The binder covered a largely helical surface of a calcium-binding protein from an Acidobacteriota bacterium, spanning a leucine-rich face, an aspartate-rich loop and a polar patch. All structures and binding effects described here were computed, not measured.

Target sequence: MAESILNDLMQQLQGGGIGEISKTLGLNDDQVSSVVTAAMPALMGAFSRNAGSQSGADALFGALAGKHSGSILGDVVGALAGGKNADTGILKHAFGAKQSGVEQALSAGSGVDMASVGKIMAMVAPLVMGALGKAQRTQGLDASGTAAMIQQEGRVAQQQAPQAMDMLGKLLDADGDGDVMDDLGKLGSSLLGSFLK

Starting 89-residue minibinder: DTPLEKLKKKYFRAFRIVSKEVRKALRNSKLSTGKKLQVFSLFQMGAKAILIKKAKKMGASEEELKEARKEASEESSKIRKLFIKELKQ

Modelled complex:
Amino acid sequence: MAESILNDLMQQLQGGGIGEISKTLGLNDDQVSSVVTAAMPALMGAFSRNAGSQSGADALFGALAGKHSGSILGDVVGALAGGKNADTGILKHAFGAKQSGVEQALSAGSGVDMASVGKIMAMVAPLVMGALGKAQRTQGLDASGTAAMIQQEGRVAQQQAPQAMDMLGKLLDADGDGDVMDDLGKLGSSLLGSFLK
Amino acid sequence: DTPLEKLKKKYFRAFRIVSKEVRKALRNSKLSTGKKLQVFSLFQMGAKAILIKKAKKMGASEEELKEARKEASEESSKIRKLFIKELKQ
């Protein structure tokens, strides 16, 4: 079964990376997992939008070719240790003026404060860039091929996020009876049905 | 027990029961380990949202909501650690 670049990175994060971020920031694993789960598609959406312009595509290709070889993926937990590879510059380039709005949305959705959201995003961003750089090098992509790859990964990420949000919204809208067991059962069944088919 | 305390007790019982069924289905699925953990994270986030919405509807104060969210996150963290161990076996 083939997996996307982001699935492989997510597996490494869930296998130890979440715990390292939690340790570094003084948060529990559930808090960090909540932010990372939403931040990954947000970062990919931002990179995908940037790849839609000539100047953005050239900048992404240059950054991937020059800085983000994917060697960081050889030890994701070690790369996260102490926040040593955190890179707010990636966030500024990805989101521009929209960065604080994205952080506010992730904070509201996760219940994690904005400063911690920003730190988590800065810690994860180099890993996402490393994954894209590895894919670019493995496939031998030029600038236009790199942009197409990033746009495809962004489309996949954006389809999954809206679908999950729509399911949750419908369940919360149906809360008139107040039975917690029933509501959690419906949530679980809906998620399993959507992802397991 | 207050209405909020009753809600929290029902929530934690339901979360343990339903999360066990969700984990079983995910373990037995063909999804990658990363996708299994992603789906479980969405379940955890949605479950907390349901608790907080019901607590707000009961008129819980901001401090009571903060405490309920903290307690739910602590339980979720314990269950998540259990799930990660299950997936490594």

## Round 1

The mutations were F to Y at position 15, which touched target L184, and K to Q at 35, which touched F195. The variant was predicted to perform like the starting design, which remained the current lead. Binder Y15 only grazed target L184, while the glutamine met R155 and Q158, perhaps compensating.

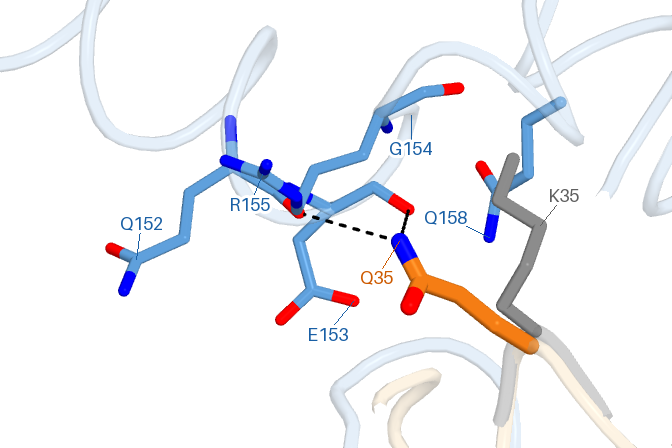
K to Q at 35 near target R155 and Q158, with the old binder overlaid on the new pose (old side chain gray, new orange, target residues blue). Throughout, dashed lines are the polar contacts of just the one model drawn; the discussion ignores those that don't recur across predictions.

## Round 2

K to N at position 35, against target F195, accompanied R to Q at 80, hydrogen-bonded to Q14 and S33. Predicted binding was on par with the current lead, which stayed. Neither replacement held a steady contact, suggesting that the original interactions were dispensable.

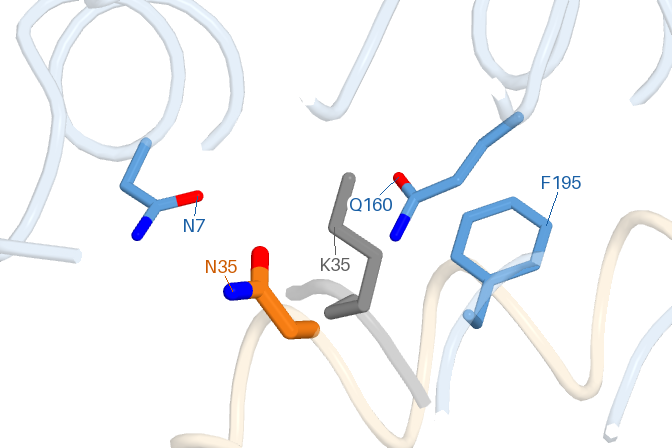
K to N at 35 near target Q160 and F195.

## Round 3

This round combined V to A at position 39 (against target F195), Q to N at 44 (grazing D30), K to R at 53 (touching L172 and D175) and E to D at 74 (grazing N28). Predicted binding was stronger, making this the current lead. The shorter binder N44 and D74 hydrogen-bonded to target D30 and N28, respectively, and the arginine added a bond to the backbone of target A174. These bonds may have helped jointly.

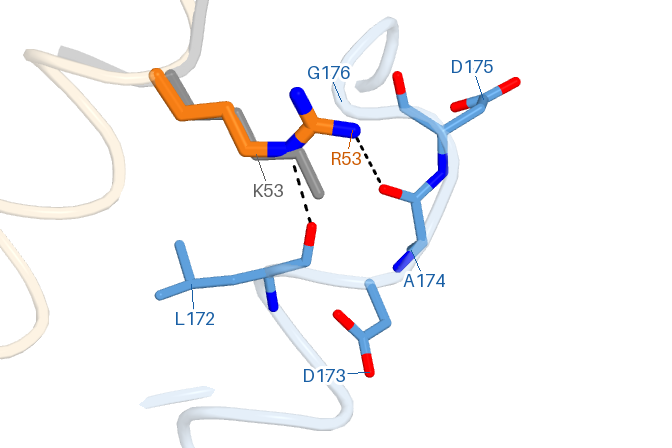
K to R at 53 near target L172 and A174.

## Round 4

L to W at position 42, against target T37, L191 and F195, came with K to R at 48, bonded to D30 and S34. The pair was predicted to tighten binding and was kept. From the second helix, the tryptophan additionally reached target A38, A161, A164 and M165, while the arginine added a bond to the S110 backbone. A broad ring and a versatile hydrogen-bond donor probably suited these sites.

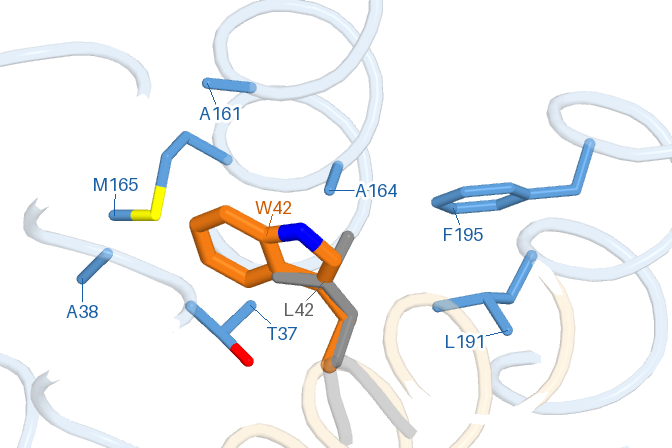
L to W at 42 among target T37, A161, M165 and F195.

## Round 5

S to T at position 41, against target T37, was assessed with A to L at 47, grazing L184 and L187. The variant was predicted to underperform the current lead by far and was dropped. Both replacements packed more extensively, but binder Y11 lost target V180 and binder F43 lost target L187, suggesting that the bulk displaced neighbors.

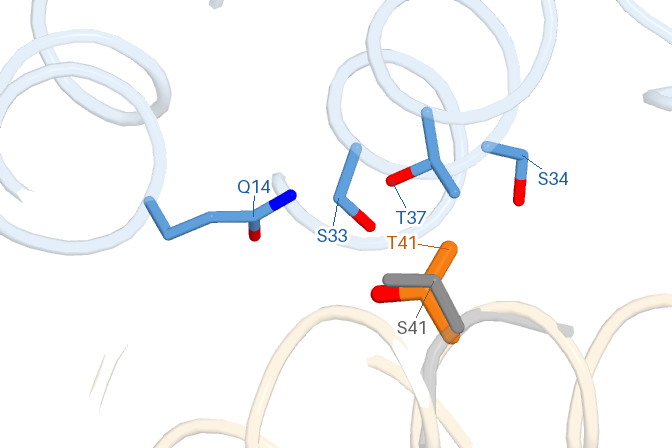
S to T at 41 near target S33, S34 and T37.

## Round 6

The mutations were Q to Y at position 38 (against target F195), S to N at 41 (against T37), I to W at 50 (against D183 and L187) and S to R at 73 (bonded to N28 and D30). Predicted binding was far worse, and the current lead stayed. The tryptophan reached target L171 and V180, possibly crowding binder K54, which lost target G178 and V180. Position 73's hydrogen bonds also vanished.

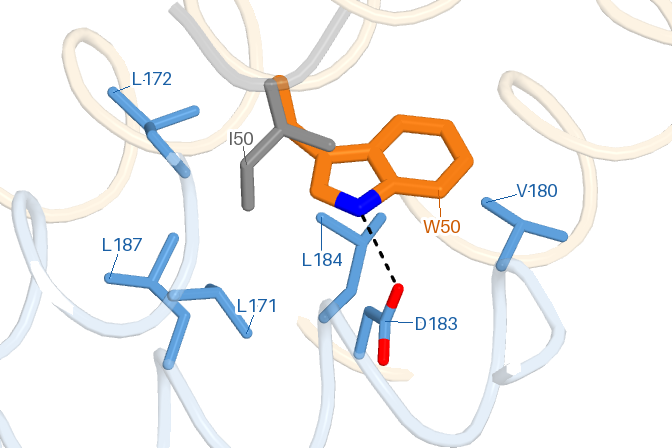
I to W at 50 near target L171, V180 and D183.

## Round 7

V to A at position 22 (against target L192) joined S to A at 32 (bonded to N7), A to L at 39 (against F195) and F to L at 43 (against L187 and G188). Against the current lead, modelled binding was weaker, and the set was discarded. Positions 22 and 25 loosened from target L192, and the N7 bond disappeared. Thinner hydrophobic packing may have contributed.

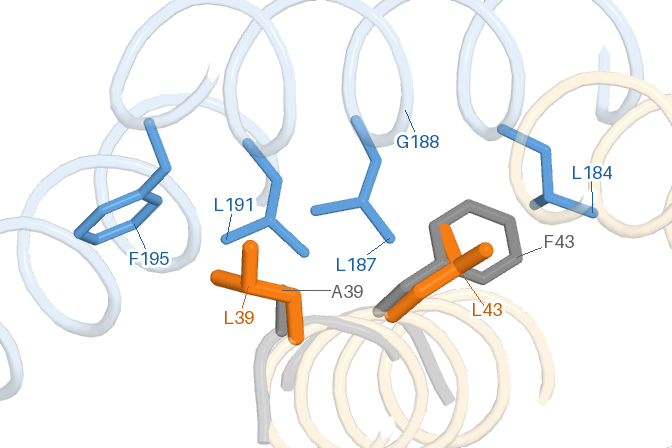
F to L at 43 and A to L at 39 near target L187, L191 and F195.

## Round 8

This round combined S to F at position 29 (grazing target L196), G to R at 46 (grazing L168 and L187), R to K at 48 (bonded to D30, S34 and S110) and K to Y at 54 (salt-bridged to D183). The set was predicted to loosen binding greatly and was dropped. Packing expanded, but the salt bridge to target D183 and backbone bonds to S110 and G178 were lost. Binder R46 also put charge against target leucines, probably unfavorably.

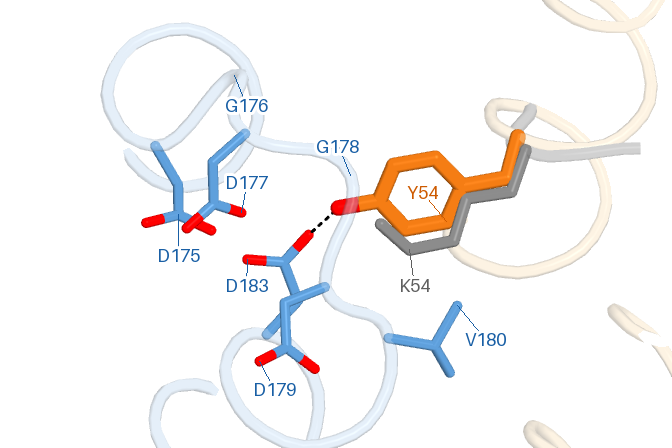
K to Y at 54 near target G178, V180 and D183.

## Round 9

G to S at position 34, grazing target M10 and Q11, was assessed with S to A at 76, against D30. The variant was predicted to outperform the current lead and replaced it. The serine settled against target Q11, the alanine retained D30, and binder Q38 reached target M10. Both replacements favor helices more than their predecessors, which may also have helped.

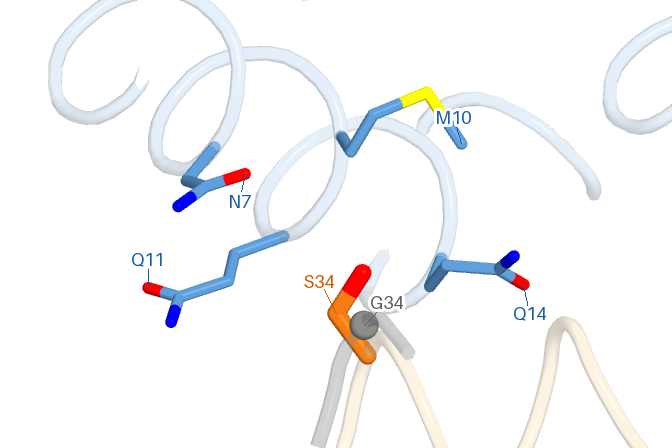
G to S at 34 near target M10 and Q11.

## Round 10

V to F at position 18, against target L184 and G185, accompanied A to K at 76, against D30. Predicted binding was worse than that of the current lead, which stayed. The ring reached target M181, perhaps displacing binder I17 from it, and the lysine formed no salt bridge.

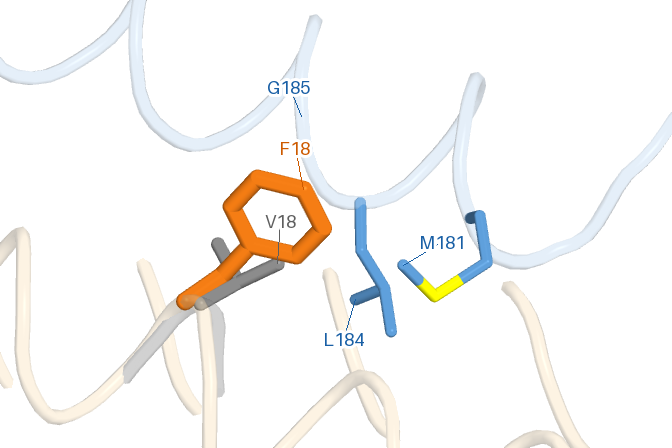
V to F at 18 near target M181, L184 and G185.

## Round 11

K to R at position 35, grazing target Q160 and F195, joined A to G at 76, against D30. Computed binding was equivalent to the current lead's, and neither was kept. The arginine packed more closely while the glycine nearly lost contact, suggesting tolerant positions or offsetting effects.

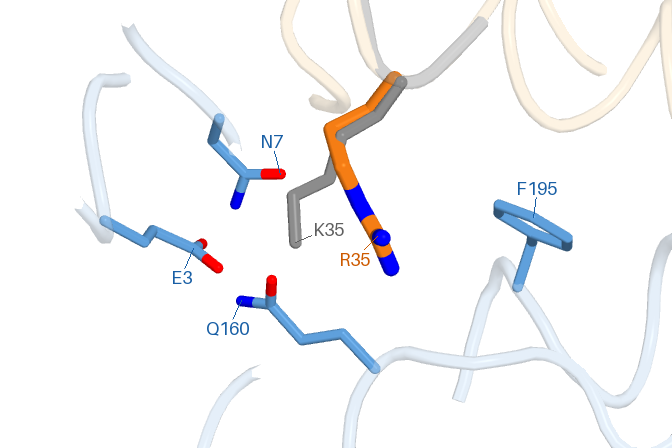
K to R at 35 near target Q160 and F195.

## Round 12

The mutations were A to S at position 25, against target L192, and I to V at 50, against D183, L184 and L187. Binding was predicted to be just as tight, and the current lead stayed. Only the contact with target L187 went, so it was probably expendable.

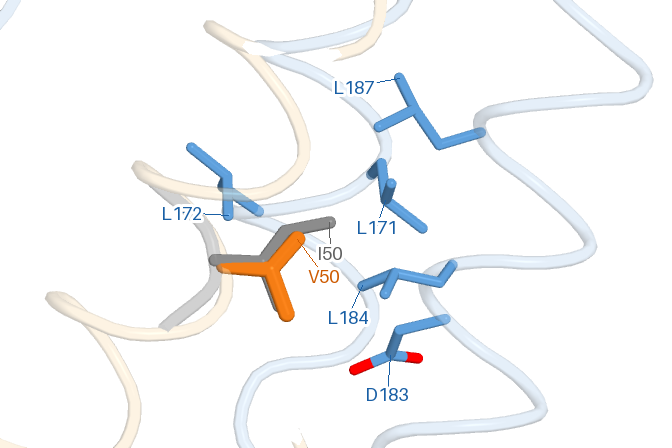
I to V at 50 near target D183, L184 and L187.

## Round 13

Assessed together were Y to F at position 11 (against target V180 and L184), F to Y at 15 (grazing L184), R to F at 48 (bonded to D30, S34 and S110) and I to L at 50 (against D183, L184 and L187). The variant fell far below the current lead in predicted binding and was discarded. Positions 11 and 15 kept their contacts, but nonpolar binder F48 lost all the arginine's bonds, the likeliest cause.

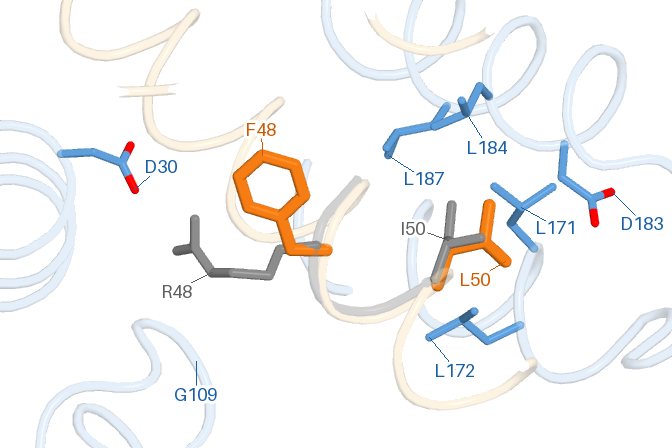
I to L at 50 and R to F at 48 near target D30, D183 and L184.

## Round 14

W to L at position 42, nestled among target residues including T37, M165 and F195, accompanied R to K at 53, bonded to the L172 and A174 backbone. Predicted binding was worse, and the current lead stayed. The lysine preserved those bonds, whereas the leucine lost target A38, A161, A164, M165 and L191, suggesting that the missing ring mattered more.

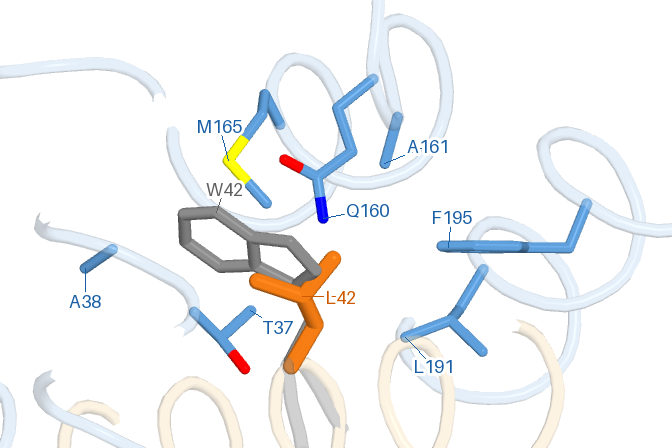
W to L at 42 among target T37, M165 and F195.

## Round 15

This round combined L to A at position 37 (against target Q14), R to H at 48 (bonded to D30, S34 and S110), I to L at 50 (against D183, L184 and L187) and D to E at 74 (bonded to N28). Modelled binding was far weaker, and none was kept. The binder shifted, with the histidine meeting target A108, possibly because positions 48 and 74 had lost their polar anchors.

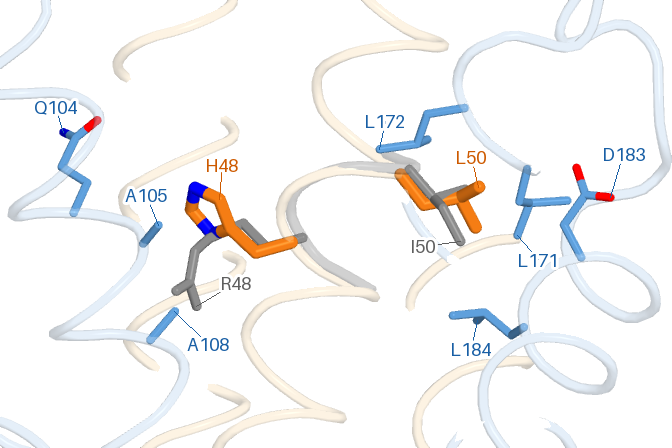
I to L at 50 and R to H at 48 near target A108, L171 and D183, with the old binder overlaid on the new pose.

## Round 16

A to L at position 39, against target F195, joined N to K at 44, hydrogen-bonded to D30. The pair was predicted to leave binding much less tight and was dropped. The lysine gained a salt bridge to target D30, but binder W42 lost target F195, perhaps crowded by the leucine. The contacts did not readily explain so large a decline.

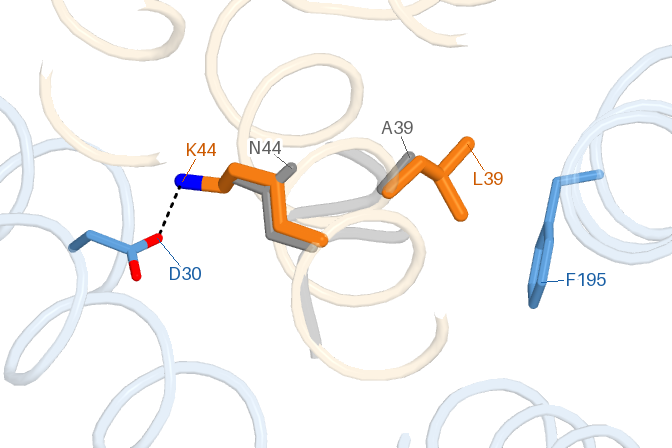
A to L at 39 and N to K at 44 near target F195 and D30.

## The resulting design

The best design carried the mutations of rounds 3, 4 and 9 and was predicted to bind far better than the start, with a confidently modelled interface.

Final sequence: DTPLEKLKKKYFRAFRIVSKEVRKALRNSKLSTSKKLQAFSWFNMGARAILIRKAKKMGASEEELKEARKEASDEASKIRKLFIKELKQ

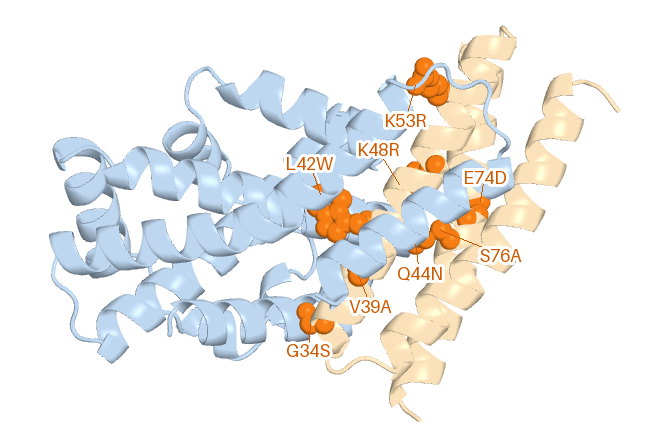
The final complex, with the target pale blue, the binder pale orange and mutated side chains as orange spheres.

Because no mutation was tested alone, individual preferences remained inferences. The predictions favored a second helix with W at 42, bridging target helices, and R at 48, engaging target D30, S34 and S110. Every variant replacing that arginine fared far worse. Basic side chains at 53, 54 and 57 met the acidic loop, while short polar ones at 44, 73 and 74 bonded to target D30 or N28.

On the leucine-rich face, the predictions favored Y at 11, V at 18 and 22, F at 43 and I or V at 50. They disfavored sets that added bulk at 18, 39, 41, 46, 47 or 50, or removed the charge at 54, even when new contacts formed.